# Fitting a minibinder to a BadF/BadG/BcrA/BcrD-type ATPase domain

The surface covered here is a stretch of β-strands, with neighbouring loops and helices, on an ATPase BadF/BadG/BcrA/BcrD type domain-containing protein. The binder is a helical miniprotein of 76 residues. Nothing is measured in the lab: every structure and every effect comes from computation.

Target: MDGGGTATTVMAAGLHGDLVKSFRLGPLNINGQSREAAEHTLTDLKRELEASGMNMSECRGICIGAAGISNRDTADLLTRYLKEQGMQGVIRLVGDHETALAGALKEPAGVILIAGTGSICYGINESGAKFRAGGYGHIIDDAGSAYAIGRDILKAVVRSSDGRQGQTLLKEITFRYLKMDSLEDLITWLYQPGRSKKEIAALAPLLEEGIREKDPASAGILDHCGEELTELAGAVLTHFQSPVPLVVSGSVLMKNDEIYRLFCKKAKNKFPQLEIMKMRGEAAQGAVRIILRETAERNGYETIPGN

Starting binder: NKFSENDFYIAMEEILGEDDIESKINKLMGFLGFIQEQMEIAQEEGDFEQYEALEDYEDQLEEMLIEAIQEFAEEQ

Each mutant is made from the baseline, the best design so far, and compared with it. Replacements are always in the binder.

## 1. Ala73Met

Ala73 lies in binder helix 3. Its contacts are unknown because the starting design cannot be placed reliably on the target. For binding, Ala73Met is predicted to be neutral. The mutant's placement is just as uncertain, leaving no contacts to interpret, and the baseline stays.

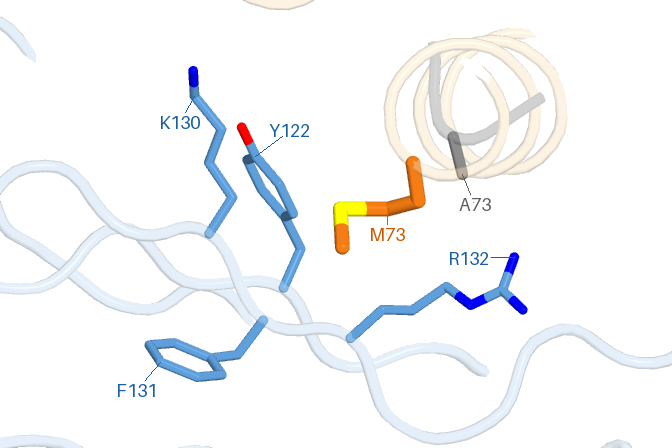
Ala73Met with target Tyr122, Lys130, Phe131 and Arg132; in close-ups, the old side chain is gray, the new one orange and target residues blue. Each close-up shows one of several predicted models, with close polar atoms joined by dashes; the text goes by what most predictions agree on, which may be fewer bonds.

## 2. Phe72Val

Phe72, also in helix 3, likewise has no assignable partners. The Phe72Val variant gains predicted affinity and becomes the baseline. The binder now docks in a defined position, with Val72 against target strand residues Tyr122 and Lys130. A compact hydrophobic side chain may fit there more easily than a ring.

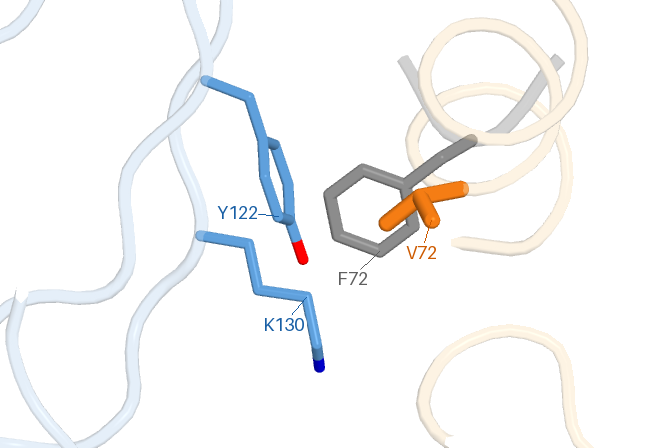
Phe72Val with target Tyr122 and Lys130.

## 3. Tyr51His/Glu63Asp

In helix 3, Tyr51 grazes target Lys255 and Glu63 forms a salt bridge with target Lys198. Where Tyr51His/Glu63Asp is made, modelled affinity is preserved, and the baseline stands. The binder shifts and His51 has no persistent partner, but Asp63 keeps the bridge. Apparently only a marginal contact is given up.

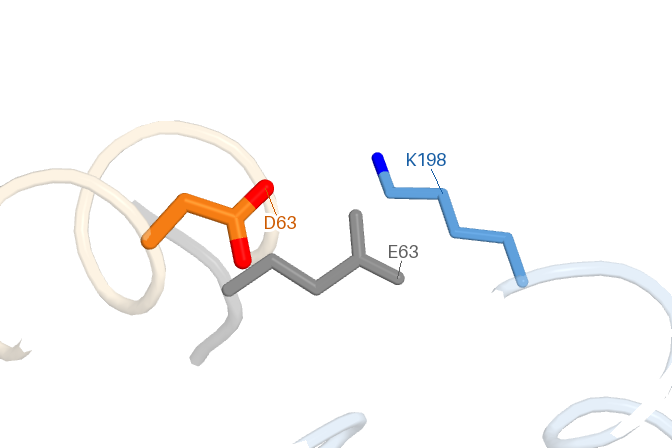
Glu63Asp with target Lys198.

## 4. Leu65Glu

Leu65 in helix 3 rests against target Ile114. For this binder, Leu65Glu is predicted to hinder binding severely, and it is dropped. The complex loses its defined arrangement, probably because a carboxylate would have to shed water against a hydrophobic strand residue.

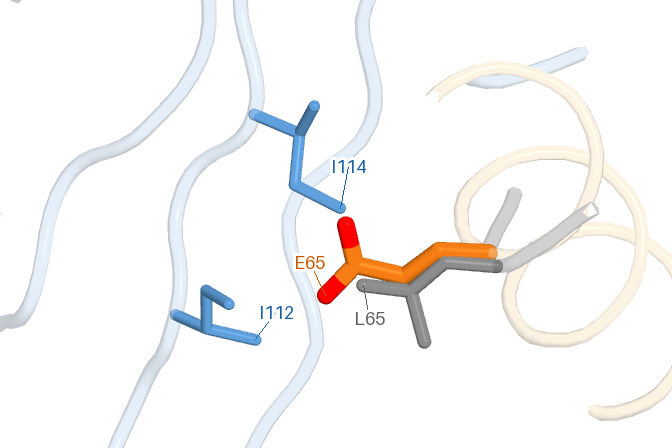
Leu65Glu, laid onto the baseline pose, with target Ile112 and Ile114.

## 5. Asn26Thr

Asn26 in helix 2 brushes target Leu101. The computed outcome of Asn26Thr for engagement of the target is no change, so it is not kept. Thr26 meets target Ala104, and binder Ile10 reaches target His97, but these additions seem to count for little.

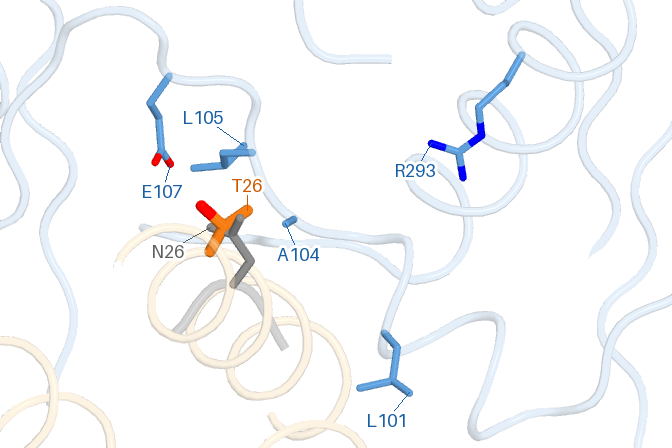
Asn26Thr with target Leu101, Ala104 and nearby residues.

## 6. Asp56Gly

Asp56 in helix 3 makes only glancing contact with target Lys198. Asp56Gly is predicted to be neutral for binding and is set aside. Gly56 has no lasting contact, while binder Glu37 settles against target Glu282. The aspartate appears dispensable here.

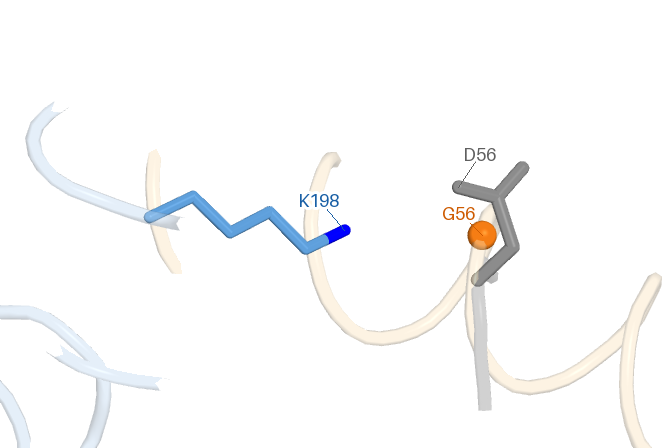
Asp56Gly with target Lys198.

## 7. Glu40Gln

Glu40 in helix 2 lies against target Arg280 and forms a salt bridge with it. The Glu40Gln variant keeps its predicted affinity, leaving the baseline unchanged. Neutral Gln40 only skims the arginine. A new bridge from binder Asp59 to target Lys198 may compensate, or the original may contribute little.

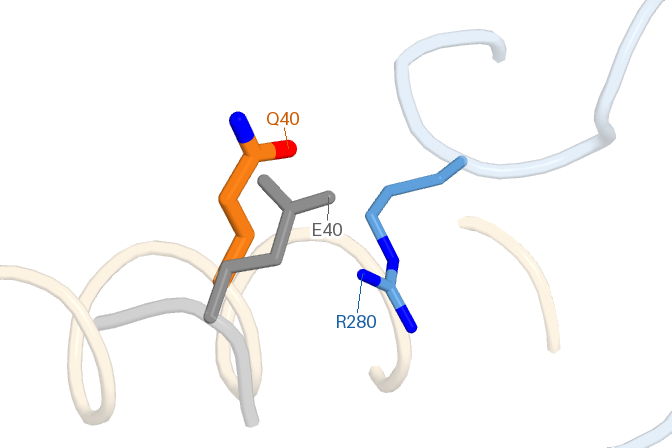
Glu40Gln with target Arg280.

## 8. Phe34Val

Phe34 in helix 2 leans on target Asp96 and Ala100. Where Phe34Val is made, computed affinity holds, and the replacement is not adopted. Val34 scarcely reaches Asp96, binder Leu32 leaves target Met279, and binder Asp59 pairs with target Lys198. The ring does not seem to be an essential anchor.

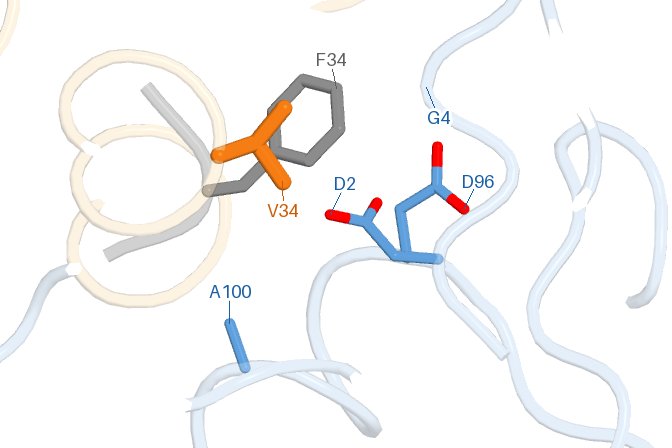
Phe34Val with target Asp96, Ala100 and nearby residues.

## 9. Glu40Lys/Glu63His

Binder Glu40 and Glu63 form salt bridges with target Arg280 and Lys198, respectively. For this binder, Glu40Lys/Glu63His is modelled as binding-neutral, and the baseline remains. Neither new residue holds a target contact. Instead, binder Asp56 takes over Lys198, Asp59 hydrogen-bonds to target Thr117, and Asn26 meets target Ala104. Nearby acids can apparently stand in for one another at Lys198.

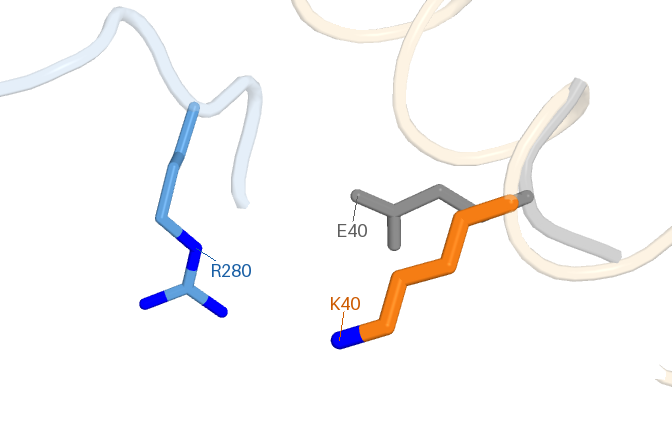
Glu40Lys with target Arg280.

## 10. Ile66Glu

Ile66 in helix 3 nestles among target Ile114, Gly118, Ser119 and Ile120. The predicted outcome of Ile66Glu is a loss of engagement, and it is discarded. The binder can no longer be placed with confidence. As at position 65, the likely cost is putting a charge on the target's hydrophobic strand face.

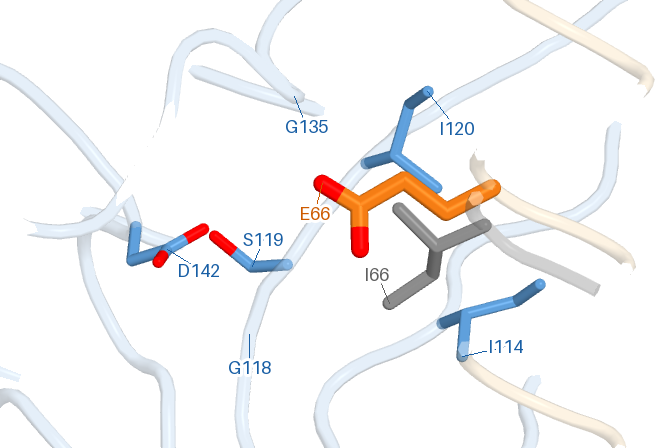
Ile66Glu with target Ile114, Gly118, Ser119, Ile120 and nearby residues.

## 11. Gln36Tyr/Glu37Asp

In helix 2, Gln36 hydrogen-bonds to target Ser249, while Glu37 lightly contacts target Gly281 and Ala283. For binding, Gln36Tyr/Glu37Asp is predicted to be highly beneficial, and it becomes the baseline.

The binder repositions. Tyr36 lies against target Met254 and Met279 and hydrogen-bonds to the Gly250 backbone. Asp37 rests on target Arg280, forms a salt bridge with it and hydrogen-bonds to the Gly281 backbone. Binder Glu62 also gains a hydrogen bond to the backbone of target Thr117. An aromatic ring suits flexible methionines, and a short acid plausibly suits the Arg280 loop, but this mutant cannot divide the credit.

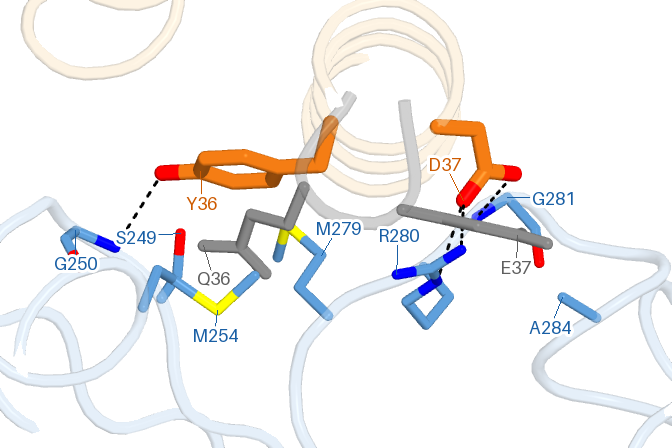
Gln36Tyr/Glu37Asp with target Ser249, Gly250, Met254, Met279, Arg280 and Gly281.

## 12. Glu58Asp

Glu58 in helix 3 forms a salt bridge with target Lys255. The Glu58Asp variant loses predicted affinity and is not carried forward. Asp58 hardly reaches the lysine, suggesting that length matters as well as charge. Binder Glu62 also loses target Ile114 and Thr117, and binder Asp7 approaches the like-charged target Asp96, so the cost may be spread out.

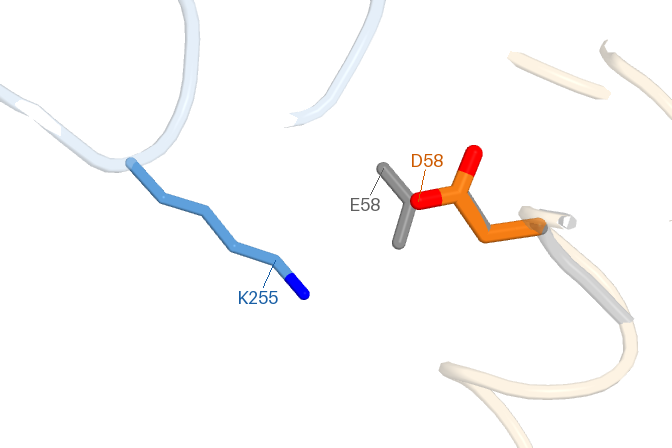
Glu58Asp with target Lys255, the baseline binder laid onto the mutant's pose.

## 13. Tyr36Glu

Binder Tyr36 engages target Met254, Met279 and the Gly250 backbone. Where Tyr36Glu is made, modelled affinity falls steeply, so tyrosine stays. Glu36 retains only Met254, and binder Glu62 loses its hydrogen bond to target Thr117. Glutamate probably cannot supply either the ring's nonpolar surface or its hydroxyl's hydrogen bond.

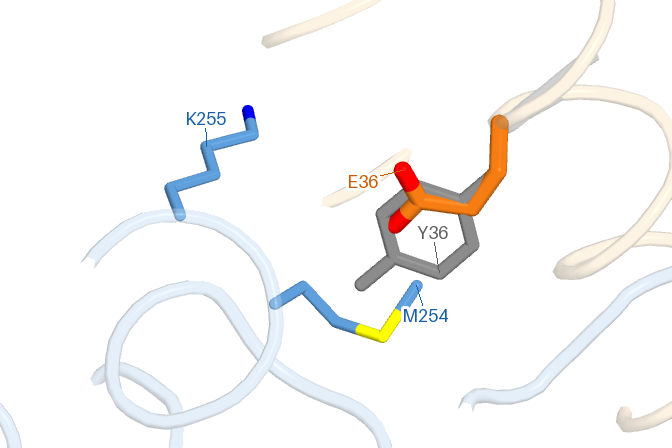
Tyr36Glu with target Met254 and Lys255, the baseline binder laid onto the mutant's pose.

## 14. Tyr36Glu/Glu62Met

Tyr36 has the same partners as before, while Glu62 in helix 3 contacts target Ile114 and Gly116 and hydrogen-bonds to the Thr117 backbone. For this binder, Tyr36Glu/Glu62Met is expected to hinder binding greatly, and it is dropped. No dependable docking emerges. Methionine cannot reproduce the carboxylate's hydrogen bond, but Tyr36Glu alone is already very costly, so the effect of Glu62Met is unresolved.

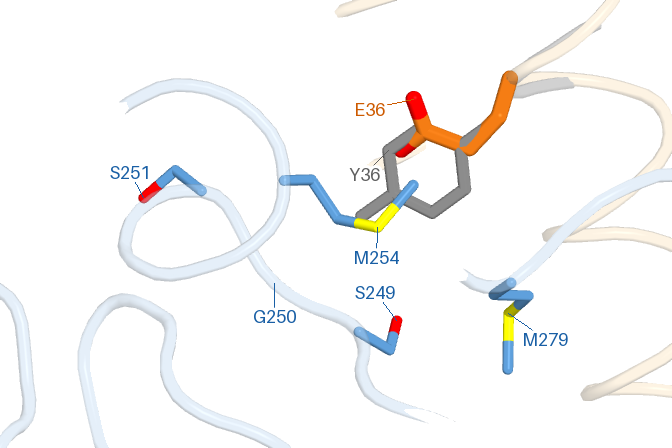
Tyr36Glu, laid onto the baseline pose, with target Ser249, Gly250, Ser251, Met254 and Met279.

## 15. Val72Phe

Binder Val72 sits against target Tyr122 and Lys130. The computed outcome of Val72Phe is weaker engagement, so valine is retained. Phe72 touches the same residues, and binder Glu62 even adds a hydrogen bond to the backbone of target Gly116. The contacts do not explain the loss, although it agrees with mutant 2.

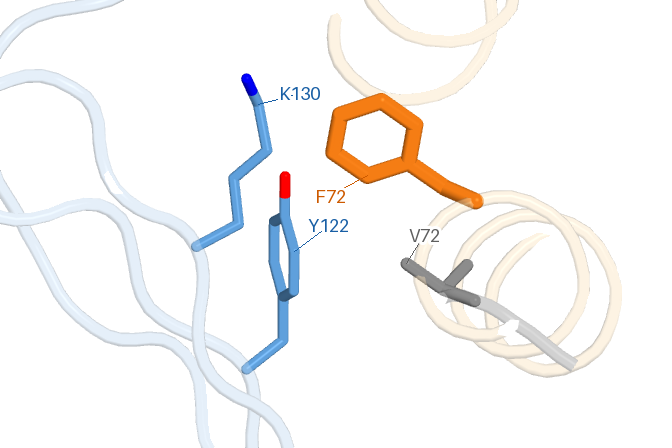
Val72Phe with target Tyr122 and Lys130.

## 16. Ala73Met

In the current baseline, binder Ala73 has no consistent contact with the target. Ala73Met is predicted to be beneficial for binding and is kept. Met73 extends across target Tyr122, Lys130, Phe131 and Arg132, covering strand surface beyond alanine's reach. The same replacement is neutral in mutant 1, which suggests that it pays only once the helix is well seated.

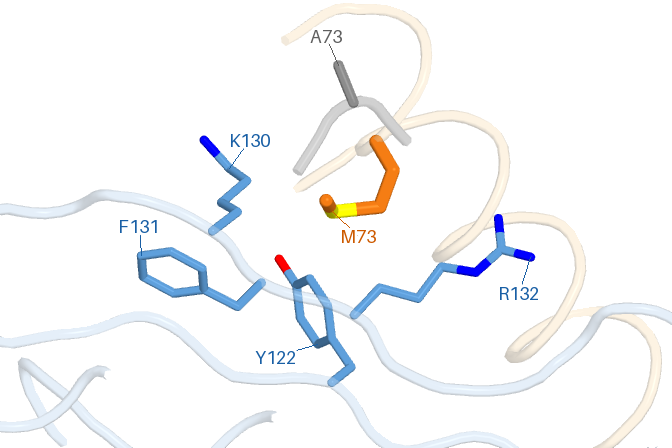
Ala73Met with target Tyr122, Lys130, Phe131 and Arg132.

## The resulting design

The best design carries Gln36Tyr/Glu37Asp/Phe72Val/Ala73Met. Its interface is modelled with confidence, and its predicted binding is far better than that of the start.

Final binder: NKFSENDFYIAMEEILGEDDIESKINKLMGFLGFIYDQMEIAQEEGDFEQYEALEDYEDQLEEMLIEAIQEVMEEQ

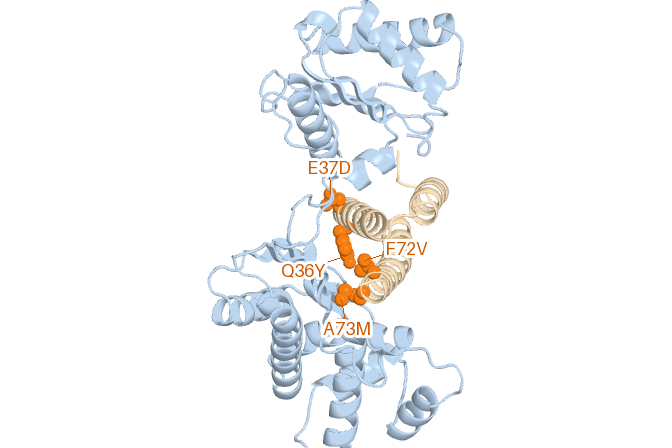
The final complex, with the target pale blue, the binder pale orange and side chains that differ from the start as orange spheres.

## What this target wants from a binder

The predictions favor a hydrophobic stripe on binder helix 3. Leu65, Ile66 and Ile69 cover target Ile114, Ile120 and Tyr122, followed by a compact valine at 72 and a long methionine at 73 near target Lys130.

On helix 2, they favor Tyr36 between target Met254 and Met279, together with Asp37 at the target's Arg280–Gly281 loop. Binder Met29 and Leu32 add nonpolar contact with Met279, though neither is varied.

Acids complement the target's basic rim. Glutamate is preferred to aspartate at binder position 58, facing target Lys255, and binder Glu62 reaches the target's Thr117 backbone, although its own contribution is not isolated. Binder positions 26, 34, 40, 51, 56 and 63 tolerate the replacements tried in the earlier baseline.

The predictions argue against glutamate at binder positions 36, 65 and 66, a shortened acid at 58, and phenylalanine at 72.